# Minibinder variants against a methylated-DNA–protein-cysteine methyltransferase

The target was the methylated-DNA–protein-cysteine methyltransferase from Anaeromyxobacter.

Target sequence: MSARLRYRSPVGILTVEASDEGVFGLSFGDRGPSRPGPSARARGHLDAAARALDDYFAGRPPSLPPLVLQGSAFQRRVWEALLAIPWGETRTYGEVAEALGAAGGARAVGGANHENPVAILVPCHRVVQARGRLGGYGGGVEVKRWLLAHEAAHGPVLRPA

Starting binder: MTDEELFEKYKKELKEIFKENGVSEDSEIYQLGFLALERAYKSGQPAKLARIEKIFERIFKDD

Predicted complex (target, then binder):
């Protein structure tokens, strides 16, 4: 039995799920009441995720809990590449594909991006379409807009030299 | 162009983006856009102004 946390956020209720190994789910919407799960380790991962989300919505790049990203080898490569996209920046699907050595694989990256199991903390909202287009998002376009606007308006300030 | 002139330029451009997309001045996203520009300007990061404008232009281009 997994542990679950209901998190209230500026973009609505988020549901976080963890096992003893780490956080394996973060999704938009209410999937039921919080439950502590079978062990202190799973509860600890939910607490760390809540702190990461607190930081994120306060405008601070989060320190991530351990993540368990369940998927194909290709999907996991895509999700790991997403973690490298800095706060307040975006990449196109094609740019992500190229970084993985899969030039011409933008559609496949898009599919993997859509299947991201841990929204926000694995920042799939930072991947956009070419030619200045936003692209779709599992939490809805309005949430994607908000997350990108939030990151543009808050976060690390580069100090003058 | 001075940093202040750049700041005024990008504020005008952002207003046009919001106007073209029917975004109310009362909306949170309108306020976030101007907050982003102001923070970049006040922190001595005028190079970020263009990047911020591009982000806000993009977030209204639906697929």
């Amino acid at each position: 039995m997994s542990a679950r946390l209901r998190y209230r956020s500026p973009v609505g209720i988020l549901t976080v799920e963890a096992s003893d190994e780490g956080v394996f789910g973060l999704s938009f919407g209410d999937r039921g009441p919080s439950r502590p799960g079978p062990s202190a380790r799973a509860r600890g991962h939910l607490d760390a995720a809540a702190r990461a989300l607190d930081d994120y919505f306060a405008g601070r790049p989060p320190s991530l809990p351990p993540l368990v990203l369940q998927g194909s080898a290709f999907q996991r490569r895509v999700w790991e590449a997403l973690l490298a996209i800095p706060w307040g920046e975006t990449r196109t699907y094609g740019e992500v594909a190229e970084a993985l050595g899969a030039a011409g694989g933008a559609r496949a990256v898009g599919g993997a991006n859509h299947e991201n199991p841990v929204a926000i903390l694995v920042p799939c909202h930072r991947v956009v379409q070419a030619r200045g287009r936003l692209g779709g998002y599992g939490g809805g376009v309005e949430v994607k807009r908000w997350l990108l606007a939030h990151e543009a308006a808050h976060g690390p300030v580069l100090r003058p030299a | 162009m001075t940093d202040e002139e750049l700041f005024e330029k990008y504020k005008k451009e952002l207003k046009e983006i919001f106007k073209e997309n029917g975004v109310s001045e009362d909306s949170e996203i309108y306020q976030l856009g101007f907050l982003a520009l102001e923070r970049a300007y006040k922190s001595g990061q005028p190079a970020k102004l263009a990047r911020i404008e591009k982000i806000f232009e993009r977030i209204f281009k639906d697929d």

All structures and binding outcomes here are computed predictions, not measurements.

## 1. I29Q and F56H

Binder I29, in helix 2, lay against target R145 and A149, and F56, in helix 3, also touched A149. Under I29Q and F56H, predicted binding was severely impaired, and the starting design remained the current lead. The variant had no reliable placement, perhaps because both mutations brought polar groups to a small nonpolar patch.

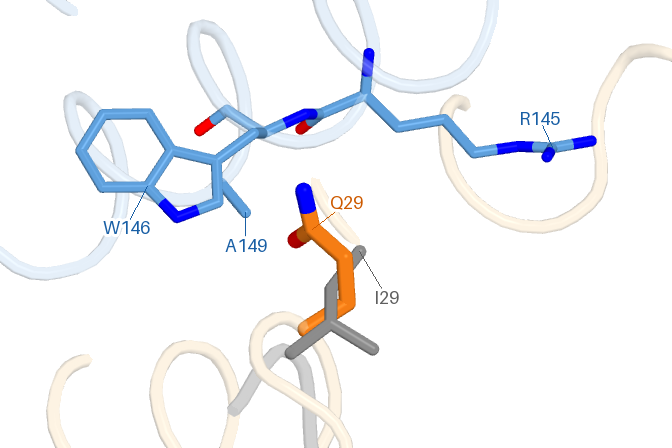
I29Q overlaid on the earlier pose, with the old side chain gray, the new one orange and target R145, W146 and A149 blue. In every panel, a dashed line is a polar contact in that particular model; the discussion ignores those that don't recur across predictions.

## 2. R39M and R51A

R39, in helix 2, touched target H154 and hydrogen-bonded to the backbone of A153 and G155. R51, in helix 3, grazed target E89. The mutations left the modelled hold about as it was and were not kept. In a different pose, M39 met target W146, A149, H150 and A153, while A51 had no lasting contact. New packing may have offset the lost hydrogen bonds.

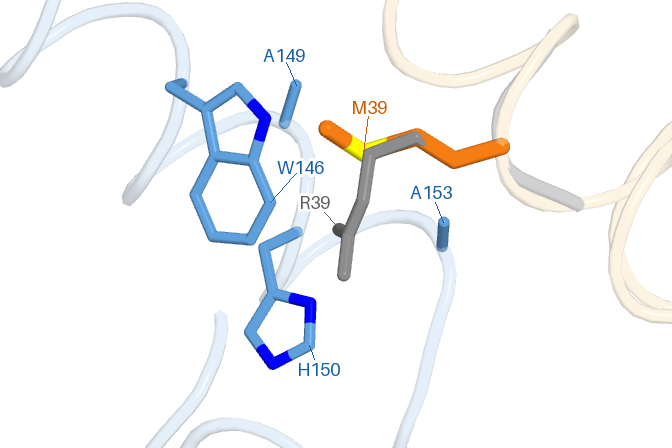
R39M by target W146, A149, H150 and A153, with the old binder overlaid on the new pose.

## 3. I29Y and K61N

I29 touched target R145 and A149. K61, in the binder's tail, lay along target G132 and R133 and made a backbone-to-backbone hydrogen bond with L134. The pair was predicted to enhance affinity greatly and became the current lead.

Both residues kept those contacts. Y29 also reached target W146 and hydrogen-bonded to its backbone, and N61 bonded to the backbone of G132. Binder R58 traded its bond with target T90 for bonds to the Q129 and R133 backbone, while binder L35 and A36 lost some packing. The added backbone bonds plausibly helped, but neither mutation was isolated.

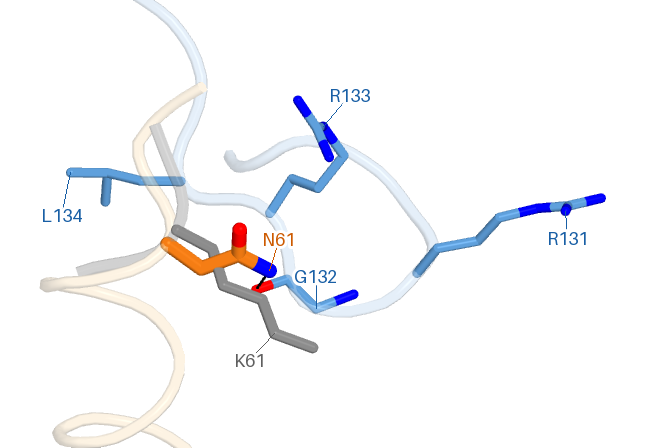
K61N beside target R131, G132, R133 and L134.

## 4. L32F and R58E

L32, in helix 2, rested on target A149 and A153. R58, in helix 3, lay across target V128 and G132–L134, bonding to the Q129 and R133 backbone. With these mutations the modelled complex weakened sharply, and the variant was dropped. No dependable pose emerged. The phenylalanine may have been too bulky, and glutamate cannot donate hydrogen bonds as arginine does.

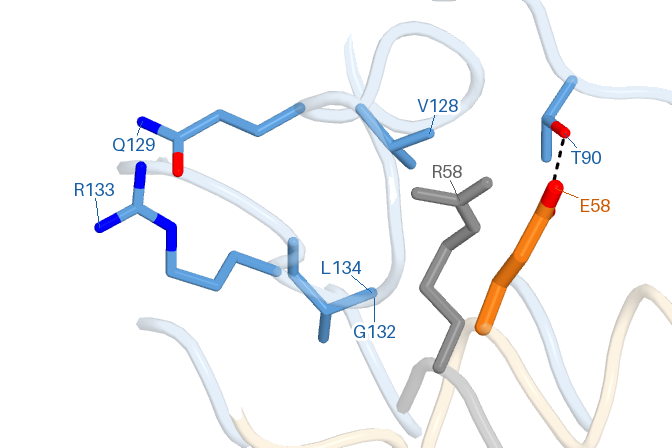
R58E among target V128, Q129, G132, R133 and L134.

## 5. Y29F, K42R, I59A and F60Y

Y29 touched target R145, W146 and A149, while K42, also in helix 2, had no regular partner. In helix 3, I59 touched target R145 and L148, its backbone bonding to R145, and F60 leaned on R145. With all four mutations, the target was expected to be held far more weakly, so none was kept. The binding mode was uncertain. Losing the Y29 hydroxyl or the bulk of I59 could have mattered, as could F60Y.

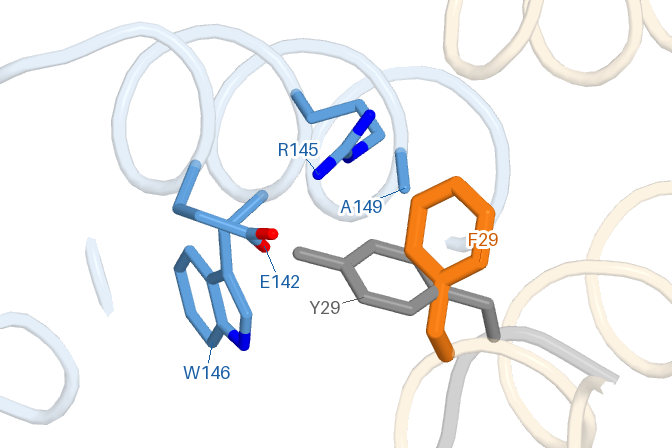
Y29F near target E142, R145, W146 and A149.

## 6. Q45L and N61Y

Q45, in the loop between helices 2 and 3, touched target L158. N61 was hydrogen-bonded to the target's G132–L134 loop. The pair appeared highly detrimental to predicted binding and was discarded. The variant could not be placed reliably, possibly because tyrosine could not reproduce the short reach of asparagine to the G132 backbone.

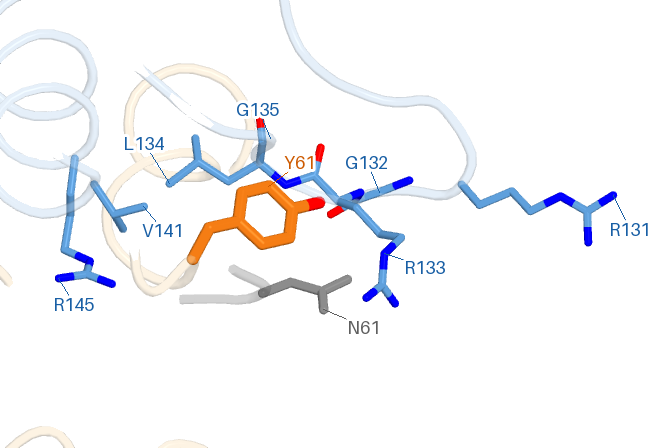
N61Y overlaid on the earlier pose, near target R131–G135, V141 and R145.

## 7. Y29W and L32I

Y29 and L32 together covered target R145, W146, A149 and A153. Under these mutations, computed binding was strongly impaired, and the current lead stood. No trustworthy pose was found. Both changes preserved hydrophobic character, suggesting that shape mattered: tryptophan is larger than tyrosine, and isoleucine branches closer to the backbone than leucine.

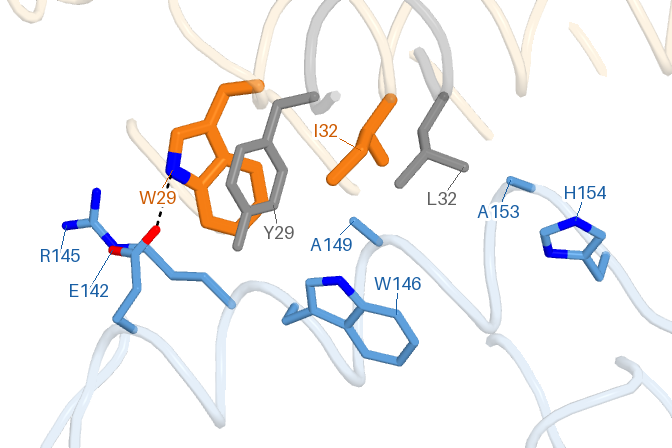
Y29W and L32I facing target R145, W146, A149 and A153.

## 8. Q31K and R58M

Q31, in helix 2, made no lasting target contact. R58 spanned target V128 and G132–L134, with hydrogen bonds to the target backbone. The mutations left the predicted hold tighter, and this variant became the current lead.

M58 kept the packing without the hydrogen bonds, K31 stayed clear of the target, and binder Q45 picked up target V157. A flexible, uncharged chain may suit a patch with nonpolar V128 and L134 beside positive R133, though an indirect effect of Q31K could not be excluded.

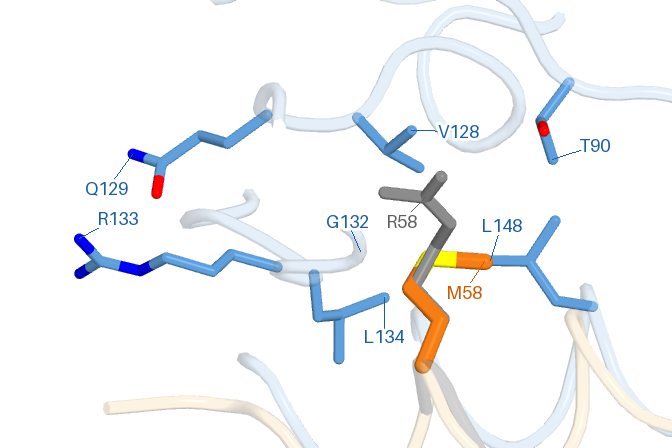
R58M against target V128, G132, R133 and L134.

## 9. E4K and F60Y

E4, in helix 1, had no regular target contact, while F60 leaned on target R145. The pair was predicted to reduce affinity greatly and was not kept. Neither K4 nor Y60 engaged the target consistently. The lost R145 contact pointed toward F60Y, but the charge reversal at position 4 may also have contributed.

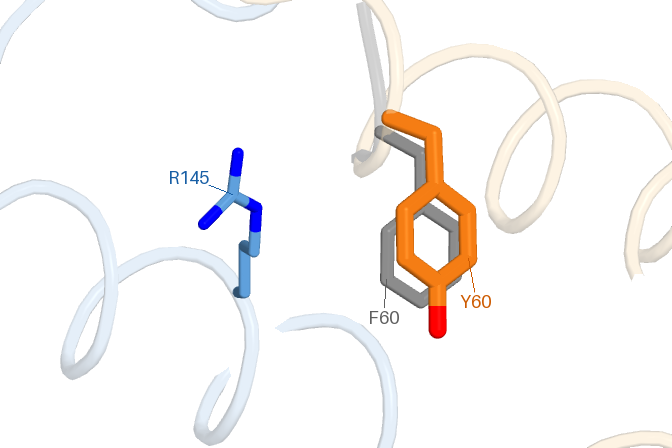
F60Y beside target R145.

## 10. L32N and D63N

L32 sat on target A149 and A153, and the binder's terminal D63 brushed target R133. Owing to these mutations, the modelled complex weakened greatly, and the variant was set aside.

N32 kept A153 and hydrogen-bonded to target H154 but left A149, while N63 had no stable contact. Binder D62 gained a salt bridge to target R133, yet L35 lost target H154, F60 lost R145 and N61 lost its G132 bond. The new polar contacts apparently did not repay these losses.

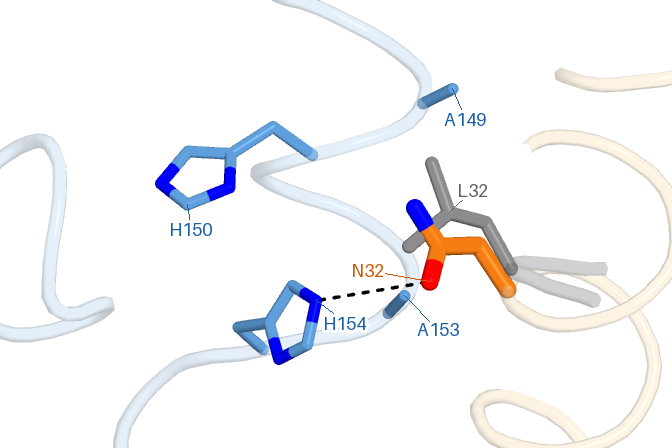
L32N near target A149, H150, A153 and H154.

## 11. L35K and I59L

L35, in helix 2, touched target H154, and I59 touched target R145 and L148. With both mutations, the target was expected to be held about equally tightly, so the current lead stayed. K35 reached target A153 and hydrogen-bonded to H154, while L59 kept the isoleucine's contacts and added A149. Both sites seemed tolerant, although the extra contacts brought no clear gain.

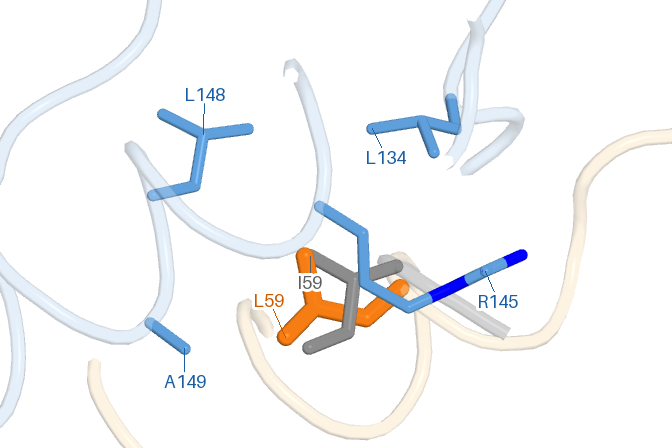
I59L among target L134, R145, L148 and A149.

## 12. I59L and F60Y

I59 and F60 both met target R145, with I59 also touching L148. The pair appeared detrimental to predicted binding and was not adopted. L59 again added target A149, and Y60 stayed on R145. Binder N61 gained packing with target G132, while binder E28 lost its packing with W146. Since I59L had been tolerated alongside L35K, F60Y was the likelier cause, though its contacts did not show why.

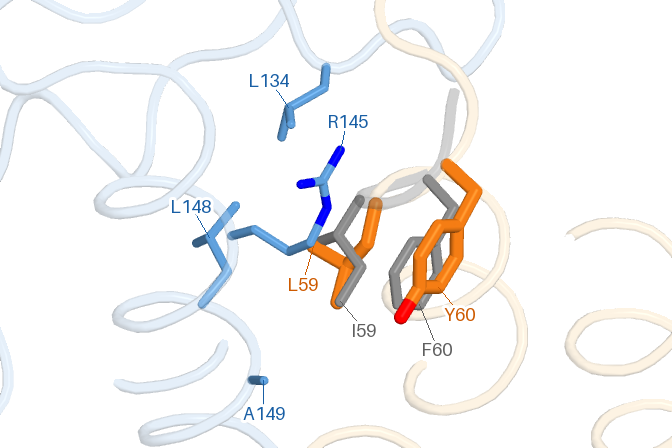
I59L and F60Y by target L134, R145, L148 and A149.

## 13. L32V, R39L, G44P and N61D

L32 rested on target A149 and A153, and R39 bonded to the A153 and G155 backbone. Loop residue G44 skimmed target P160, and N61 bonded to the G132 backbone. Under the four mutations, predicted binding was severely impaired, and all were dropped. No pose was dependable. Leucine and aspartate side chains cannot donate those hydrogen bonds, valine is shorter and proline stiffens a loop, so several causes were plausible.

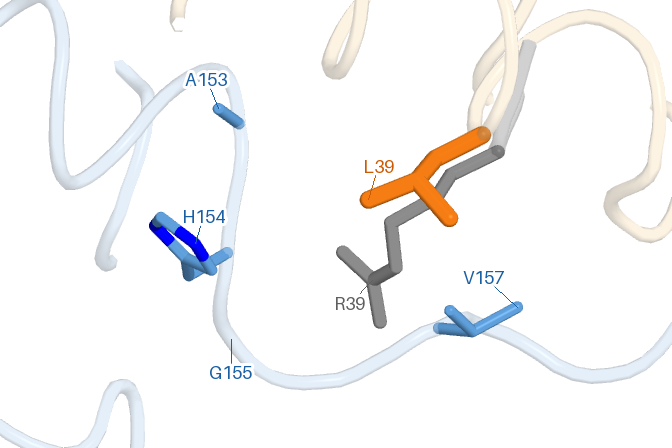
R39L overlaid on the earlier pose, near target A153, H154, G155 and V157.

## 14. E28D, Y29V, L35K and I55L

In helix 2, E28 touched and hydrogen-bonded to target W146, Y29 covered R145, W146 and A149, and L35 touched H154. I55, in helix 3, met target L148 and A152. The mutations left the modelled hold tighter, making this the current lead.

D28 kept the W146 bond, V29 touched only W146, and L55 only L148. K35 added target A153 and a hydrogen bond to H154. Elsewhere, L32 reached target H150, I59 reached L134 and R39 bonded to the H154 backbone, while S43 left V157. Smaller residues at 28 and 29 may have let helix 2 settle differently, but no mutation could be credited alone. The tyrosine's hydrogen bond was evidently dispensable here.

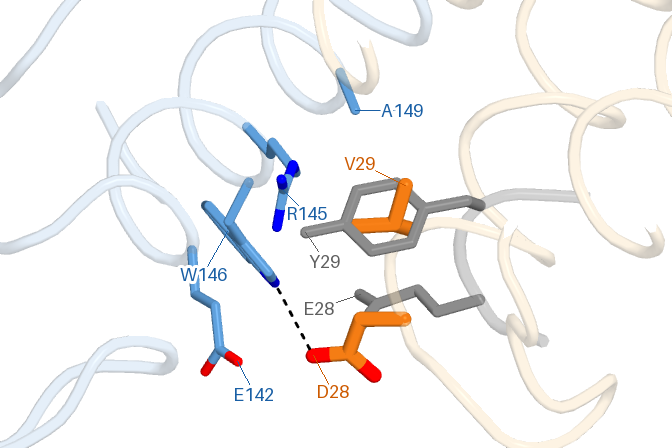
Y29V and E28D near target E142, R145, W146 and A149.

## 15. L32K and I59E

L32 lay on target A149, H150 and A153, and I59 on target L134, R145 and L148. The pair was predicted to reduce affinity greatly and was discarded. The variant found no reliable placement, probably because both mutations put charges into largely nonpolar packing sites.

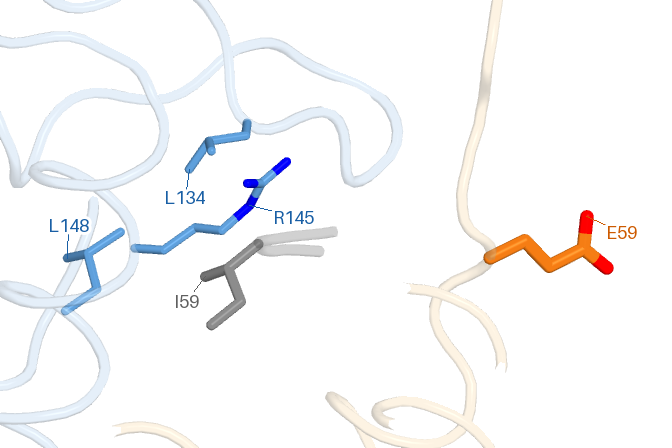
I59E overlaid on the earlier pose, near target L134, R145 and L148.

## 16. L32Y and R39F

L32 covered target A149, H150 and A153, while R39 bonded to the backbone of target H154 and G155. With these mutations, the computed complex weakened sharply, and the current lead stood. The pose was uncertain. A ring at 32 may have crowded the target helix, and phenylalanine at 39 offered no side-chain hydrogen bonds.

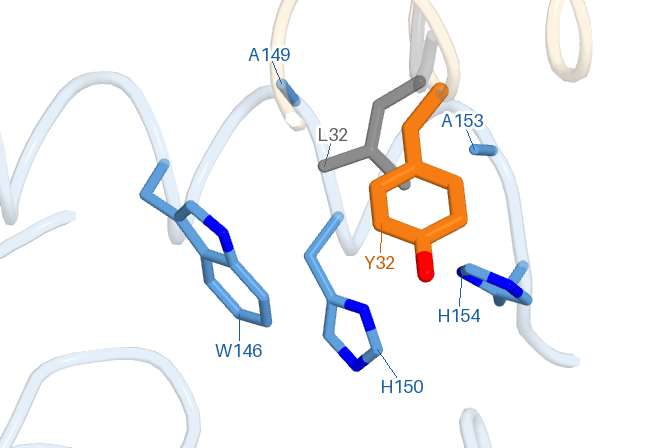
L32Y overlaid on the earlier pose, near target W146, A149, H150, A153 and H154.

## 17. M58F and N61S

M58 lay across target V128 and G132–L134, and N61 hydrogen-bonded to G132 and L134. With both mutations, the target was expected to be held far more weakly, so neither was kept. F58 touched the same residues as methionine, but S61 only grazed G132. The detached tail was the likelier cause, although the rigid ring at 58 could have helped dislodge it.

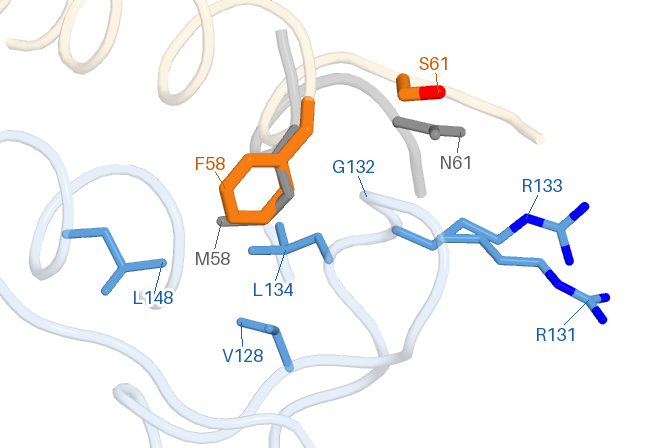
M58F and N61S beside target V128, R131–L134 and L148.

## 18. D28W, Q45Y, K48W and D63E

D28 hydrogen-bonded to target W146, and K48, in helix 3, touched target L158. Q45 had no lasting contact, and D63 brushed target Q129 and R133. The set appeared highly detrimental to predicted binding and was dropped. No credible pose emerged. Removing the carboxylate beside W146 or adding bulky rings could each have been responsible.

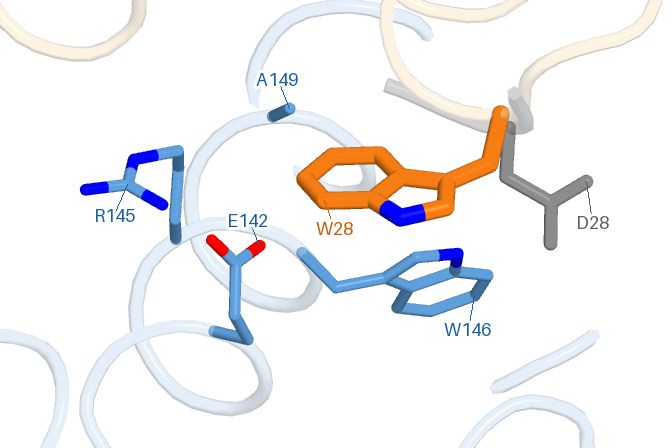
D28W near target E142, R145, W146 and A149.

## The final design

Variant 14 was the overall best, predicted to bind far better than the start through a confidently modelled interface. It carried E28D, I29V, Q31K, L35K, I55L, R58M and K61N.

Final binder: MTDEELFEKYKKELKEIFKENGVSEDSDVYKLGFKALERAYKSGQPAKLARIEKLFEMIFNDD

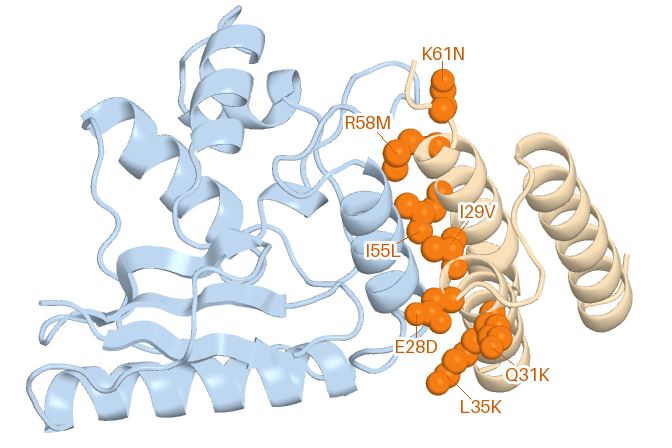
The final complex, with the target pale blue, the binder pale orange and side chains that differ from the start as orange spheres.

## What this target wants

The predictions favored nonpolar packing along the target's R145–A153 helix. Binder L32 and A36 covered the A149–A153 stretch, F56 met A149, and L55 and I59 met L148. Every variant replacing L32 fared far worse, though always with other mutations present. Position 59 seemed to accept isoleucine or leucine, and position 29 appeared in leads as either tyrosine or valine.

Around that core, the models favored a carboxylate at 28 for target W146 and arginine at 39 for the H154–G155 backbone, with lysine at 35 reaching H154. At the target's V128–L134 loop, they favored flexible, uncharged methionine at 58 and hydrogen-bonding asparagine at 61. Target R145 was met by binder F60 and a salt bridge from D62.

The predictions argued against polar or aromatic residues at 32, alanine or glutamate at 59, tyrosine at 60, and tyrosine, aspartate or serine at 61. Because mutations always came in groups, these preferences remain inferences.